Mutating a minibinder against isopentenyl-diphosphate Delta-isomerase

Target, isopentenyl-diphosphate Delta-isomerase from Morganellaceae: MEDNLILVNENDIPVGTMSKLLAHQLGNLHRAFSVFIFNPNGDLLIQQRAFHKYHSAGQWANSCCSHPKPGEETQEAAKRRLNEELGFTTDLEHVGSLIYRAEVSGGLIEHEYDHLFVGYYNQDFKVNLDEVAATRWVSIEQLTHEIELNRNQFTPWLRKILEKYPSLKFN

Starting binder, 65 residues: EILALTDEQWEIVWRLYEQGKGERVLRMFRKMRRKNGGHMTRESLDEYFELLRRFLEGDEDADNF

The two are predicted to dock like this:
Amino acid sequence: MEDNLILVNENDIPVGTMSKLLAHQLGNLHRAFSVFIFNPNGDLLIQQRAFHKYHSAGQWANSCCSHPKPGEETQEAAKRRLNEELGFTTDLEHVGSLIYRAEVSGGLIEHEYDHLFVGYYNQDFKVNLDEVAATRWVSIEQLTHEIELNRNQFTPWLRKILEKYPSLKFN
Amino acid sequence: EILALTDEQWEIVWRLYEQGKGERVLRMFRKMRRKNGGHMTRESLDEYFELLRRFLEGDEDADNF
């Protein structure tokens, strides 16, 4: 199945669609989301991306990142992908957005209008190993320290989000 | 314990995706993971990427492991 992305302008207004690979080759601005799942201790659930992915494979990212399909509401897409990747659902609150652009491996470009969601979960879950290589809970202090020590092991968008929202305090 | 890919390994995967061979990339990944007890190590990851490199270069038998 070919995944098409929603192309947007800087005001998040749809202007067309494009295949996922082509959008990353050309660097077109497209709609995306990032989910941040916390437990009662305030630790963030991070995931290691599966090693077969064509960019950022094996890098650590926030809980779930993906794209709505054409015609799909962004919060619904975030809940759907959270379940598909990590095997659970929870309520998600939209807490912000940012536009970012980064070169990733292979000359590909991430250029996203990224919608940020927060949710909470504290039970067991079973990841989809086709999408996710590993998960762990990490305090924001520890995450920040690890990024400082091993910057290239973390996705560019996680680093950019932490720059805009230090300590992931949304607001 | 953090596994990472080299620049050459990243290029192999996206080139195969560019050729429309992403399903084979995933099937070979599942097979290597199964062969390695349901997880990946540095050694099995390097083996996987060597098989992908051979597949990218036209060795249609690279997925027989």

The site centers on the target loop from A50 to A57, which offers the rings of F51, H52 and Y54 as well as backbone groups for hydrogen bonding. Around it lie target Q48, Q59, S105, L129, D130, N152 and Q153. All structures and binding effects described here are computed, not measured.

Each variant is made from, and compared with, the working design, meaning the best so far. Initially this is the starting binder, which cannot be placed reliably on the target. Mutations always refer to the binder.

1. E18R reverses a charge in helix 1, where the glutamate has no assignable contacts. The mutation is predicted to be neutral and is not kept. The binder's placement stays uncertain, leaving no contacts to interpret.

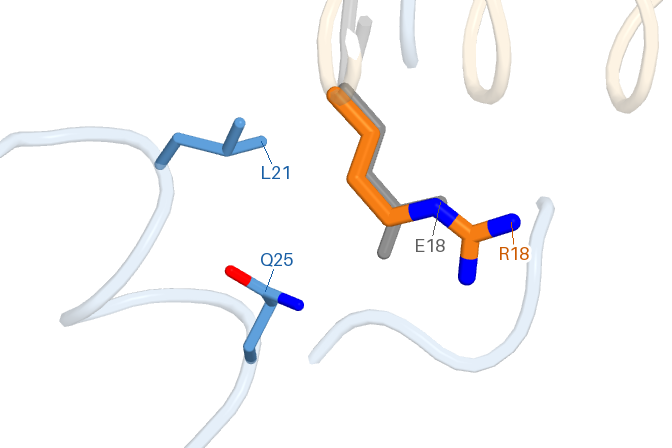
E18R with target L21 and Q25; in close-ups the old side chain is gray, the new one orange and target residues blue. Throughout, dashed lines are the polar contacts of just the one model drawn; some don't hold up in repeat predictions, and the text doesn't count them.

2. R33E reverses a charge in helix 2, again at a residue with no known partners. Predicted binding is weaker, so R33 stays. Neither design docks reliably, and the cause remains open.

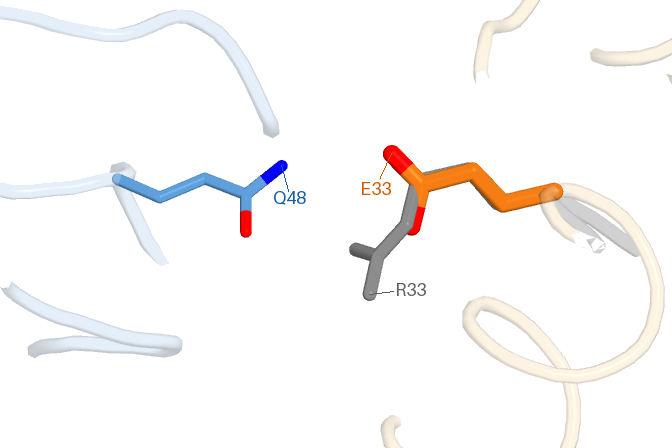
R33E with target Q48, the old binder laid onto the new pose.

3. A4Y enlarges a residue in the N-terminal loop, and V13T introduces a hydroxyl in helix 1. Neither old residue has defined contacts. Predicted affinity rises sharply, and this becomes the working design. The binder now has a defined position, with Y4 grazing target F51 and T13 grazing target H52, K53 and Y54. Such light contacts do not explain the gain, and this variant cannot separate the two mutations.

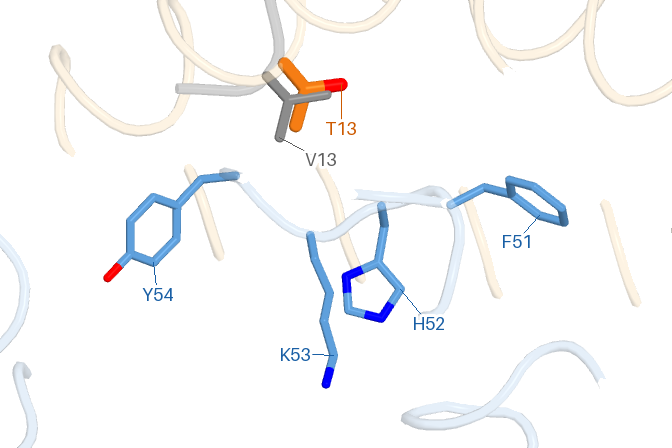
V13T with target F51, H52, K53 and Y54.

4. F29V shrinks a helix 2 residue that rests against target F51 and H52, while Y48E replaces a helix 3 tyrosine that brushes target H52. The variant greatly underperforms in silico and no longer docks reliably. Removing two rings probably strips away packing around the target loop, though either mutation could dominate.

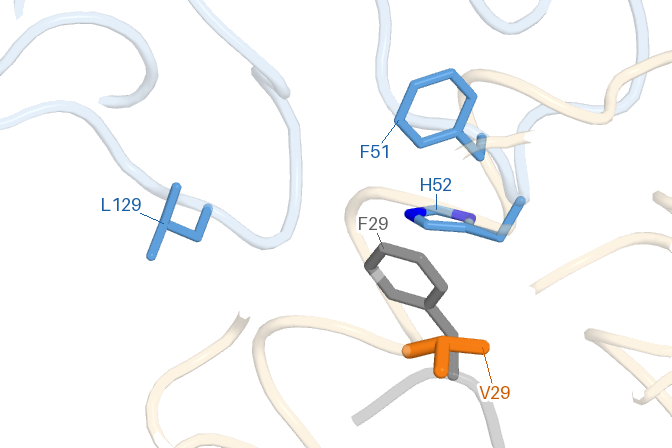
F29V with target F51, H52 and L129, the variant laid onto the earlier design's pose.

5. Y17M replaces a helix 1 tyrosine that hydrogen-bonds to the backbone of target H52 and lies against target Y54. Predicted binding is much weaker, and the binder's placement becomes uncertain. Methionine has neither the hydroxyl nor the ring, suggesting that one or both help anchor this helix.

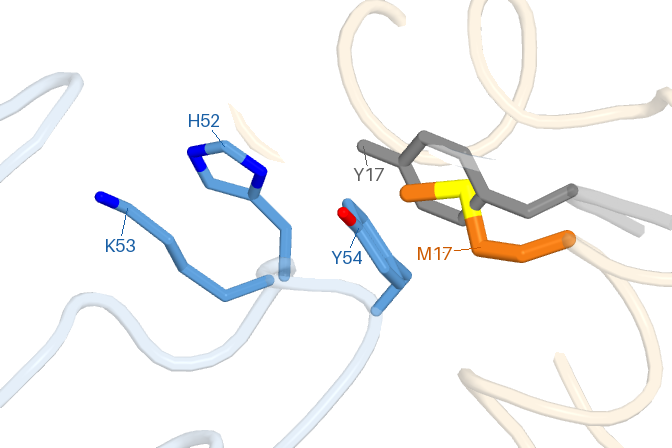
Y17M with target H52, K53 and Y54.

6. L5P alters a loop leucine nestled against target F51 and A57. It comes with R33E, at an arginine that now forms a salt bridge with target D130, touches target L129 and hydrogen-bonds to its backbone. The pair is predicted to be strongly deleterious, with no dependable binding position. Proline may distort the loop, and glutamate may repel target D130.

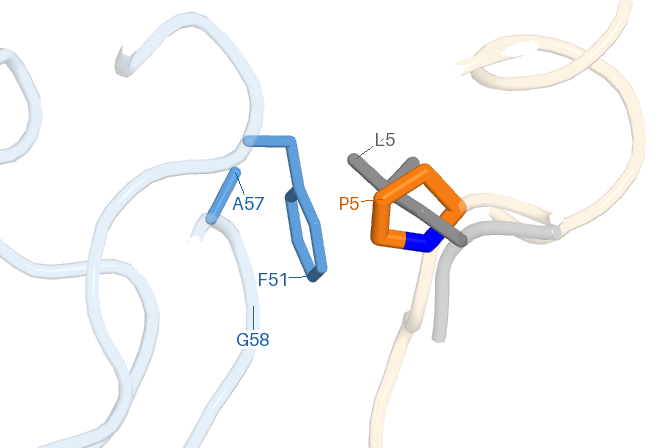
L5P with target F51, A57 and G58, the variant laid onto the earlier design's pose.

7. W14D replaces a helix 1 tryptophan lying against target G106 and L108, and F29Y adds a hydroxyl to the ring beside target F51 and H52. Predicted binding is greatly improved, and both mutations are carried forward. D14 contacts and hydrogen-bonds to target S105, while Y29 keeps its partners and adds target A50. Binder Y17 also gains target K53, and binder W10 loses target S105. A small polar residue may suit position 14, but the credit cannot be divided.

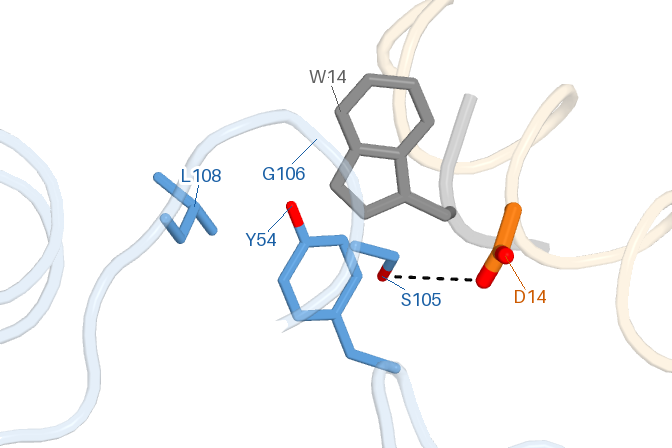
W14D with target Y54, S105, G106 and L108.

8. T13V restores the original valine where threonine only brushes target F51. Predicted affinity falls steeply, so T13 stays. V13 lightly touches target F51, H52 and K53, and binder W10 regains target S105. These contacts hardly explain the loss, but since the two side chains are similar in size, the hydroxyl probably matters.

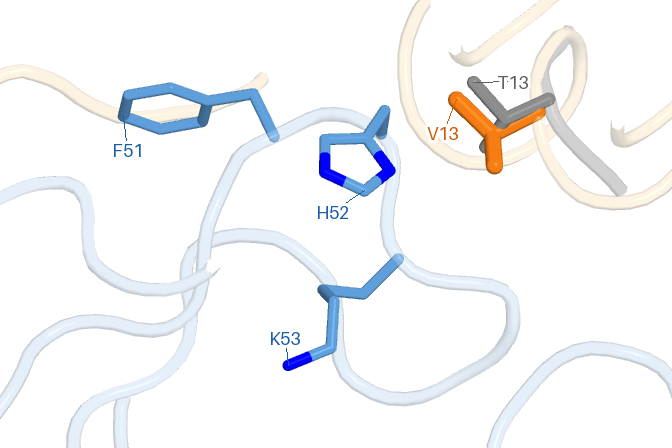
T13V with target F51, H52 and K53.

9. L3V and Y4Q change the N-terminal loop. L3 contacts target F51 and hydrogen-bonds through its backbone to target Q48, while Y4 grazes target Q153. This variant underperforms by a wide margin in silico. V3 keeps both interactions, Q4 sits more firmly against target Q153, and binder D14 loses its packing with target S105. These modest shifts offer no clear explanation.

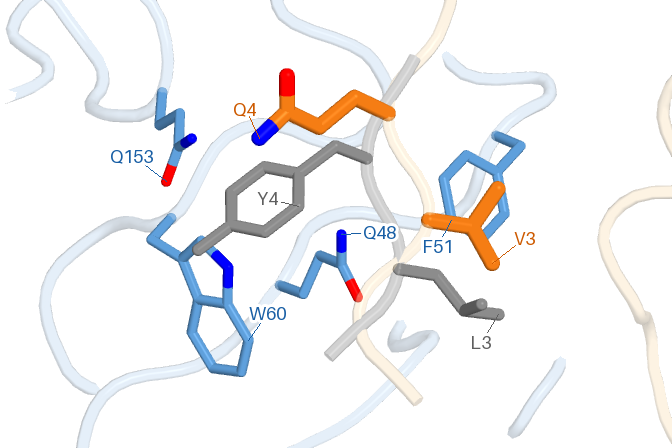
L3V and Y4Q with target Q48, F51, W60 and Q153.

10. L5K puts a charge where leucine meets target F51 and A57, and F49I replaces a helix 3 ring that just reaches target F51. Predicted binding is greatly reduced. K5 keeps both partners and hydrogen-bonds to the backbone of target F51, while I49 makes no consistent contact. The cost of partly burying a charge, or of losing the ring, may outweigh the new bond.

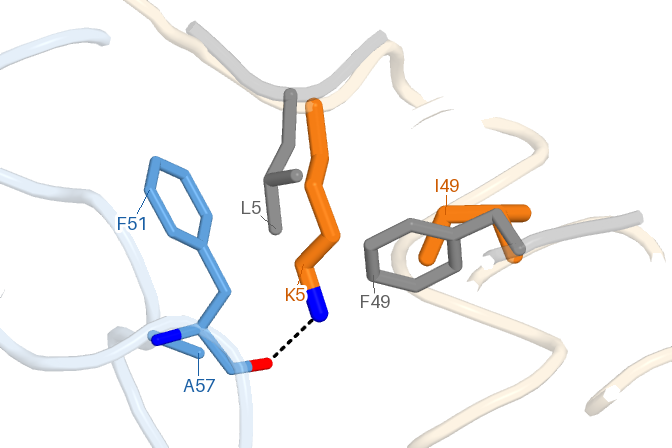
L5K and F49I with target F51 and A57.

11. Y4R replaces the tyrosine grazing target Q153, and L26D replaces a helix 2 leucine resting on target H52. Together they are predicted to be highly deleterious. R4 lies against target Q153 and D26 hydrogen-bonds to target H52, but the salt bridge from binder R30 to target D130 disappears. One possibility is that D26, a helical turn away, draws R30 from its partner.

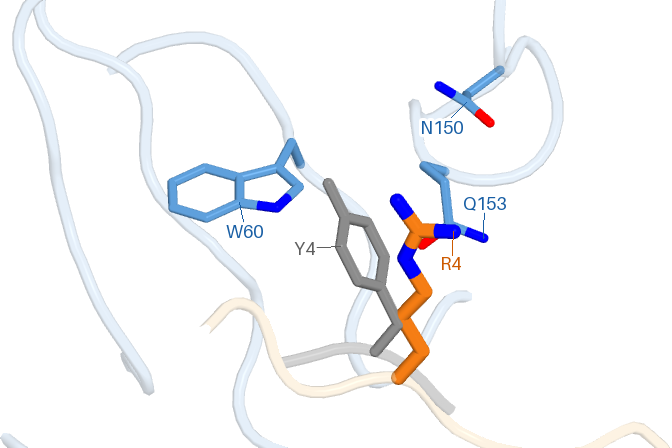
Y4R with target W60, N150 and Q153.

12. W10L trims a helix 1 residue that hydrogen-bonds to the backbone of target A57 and contacts target Q59. The variant outperforms the working design in silico and replaces it. L10 fits against target Q59 and N152. Binder I2 gains target R136, binder Y4 gains target N150, and the backbone of binder L5 hydrogen-bonds to target Q153. Binder L3, L5 and R30 lose packing with target F51, A57 and D130, respectively. The smaller side chain seems to let the N-terminal loop settle toward target Q153.

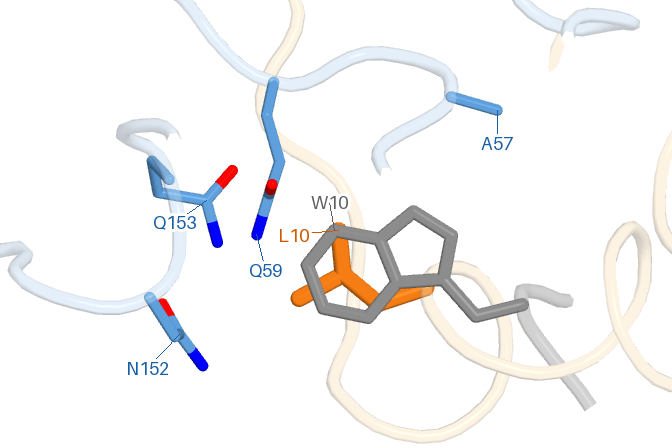
W10L with target A57, Q59, N152 and Q153.

13. V25N and R30N change helix 2, where V25 rests on target H52 and R30 forms a salt bridge with target D130. Predicted binding is far weaker. The asparagines only skim those partners. Binder T13 loses its hold on target F51 and H52, and binder Y4 loses target N150, although binder D14 gains a backbone hydrogen bond with target G106. Lost nonpolar packing and lost charge pairing are both plausible causes.

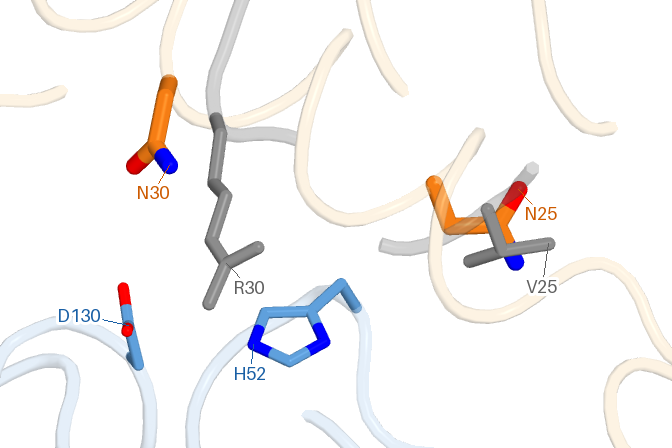
R30N and V25N with target H52 and D130.

14. L3M changes the residue whose backbone bonds to target Q48, and Y17E replaces the tyrosine that engages target Y54 and the H52 backbone. Predicted affinity falls sharply. M3 keeps its bond, while E17 retains only the contact with target Y54. Binder Y4 gains target W60, but binder T13 and D14 lose their hydrogen bonds to the target loop. Given variant 5, losing tyrosine is the likelier cause.

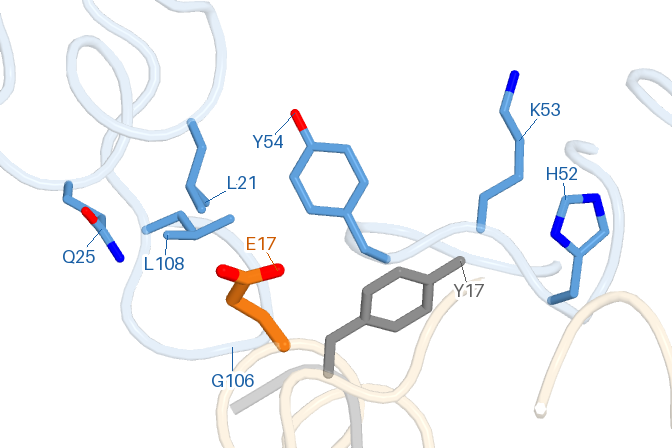
Y17E with target L21, Q25, H52, K53, Y54, G106 and L108.

15. L10D places an acid where leucine meets target Q59 and N152, and Y17M replaces the tyrosine beside target H52 and Y54. The combination is predicted to be strongly deleterious. D10 has no stable contact, while M17 touches target Y54, H55 and L108 without the hydrogen bond. The N-terminal loop trades its gains from variant 12 for contacts with target F51, A57 and W60. Both mutations may contribute.

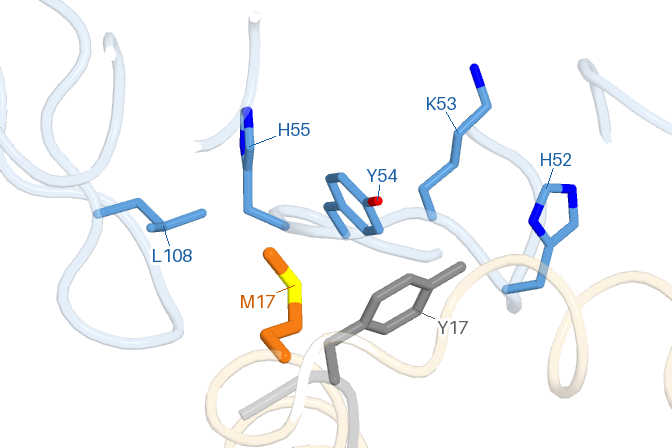
Y17M with target H52, K53, Y54, H55 and L108.

16. T13M lengthens a residue that now hydrogen-bonds to the backbone of target F51 and sits against target H52 and A57. Predicted binding is much reduced. M13 keeps only target H52, and the N-terminal loop again loses its gains from variant 12, returning to target F51 and A57. A new hydrogen bond from binder D14 to target G106 does not compensate. As with valine, the missing hydroxyl is a likely cause, here perhaps compounded by bulk.

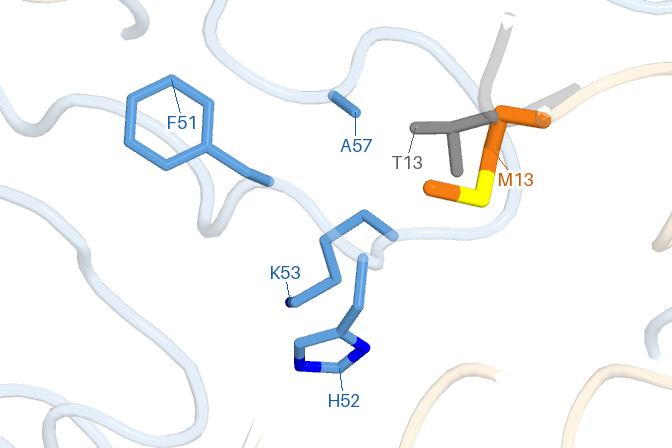
T13M with target F51, H52, K53 and A57.

The best design is variant 12, which carries A4Y, W10L, V13T, W14D and F29Y. Its interface is modelled with confidence, and its predicted binding is far stronger than that of the starting binder.

Final sequence: EILYLTDEQLEITDRLYEQGKGERVLRMYRKMRRKNGGHMTRESLDEYFELLRRFLEGDEDADNF

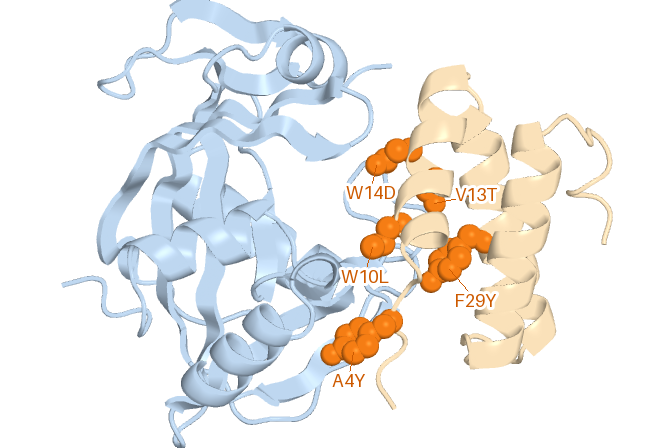
The final complex, with the target pale blue, the binder pale orange and side chains that differ from the start as orange spheres.

Against this target, the predictions favor a binder whose first helix hydrogen-bonds to the backbone of the central target loop. Binder T13 pairs with target F51, Y17 with target H52, and D14 with target H55, as well as with target S105. Single mutations support threonine at position 13, tyrosine at 17 and leucine over tryptophan at 10. Y4, D14 and Y29 are less certain, since each arrives with a second mutation.

The predictions also favor nonpolar or aromatic cover for the target's rings: binder L5, Y29, L45, Y48 and F49 around target F51, and binder V25, L26 and Y29 around target H52. Binder R30 and R33 supply positive charge opposite target D130, while the N-terminal backbone bonds to target Q48 and Q153. This evidence comes mostly from paired mutations and modelled contacts. It argues against shrinking the covering residues, making them polar or charged, removing the arginines or putting proline at position 5. A new hydrogen bond does not by itself make up for such changes in predicted affinity.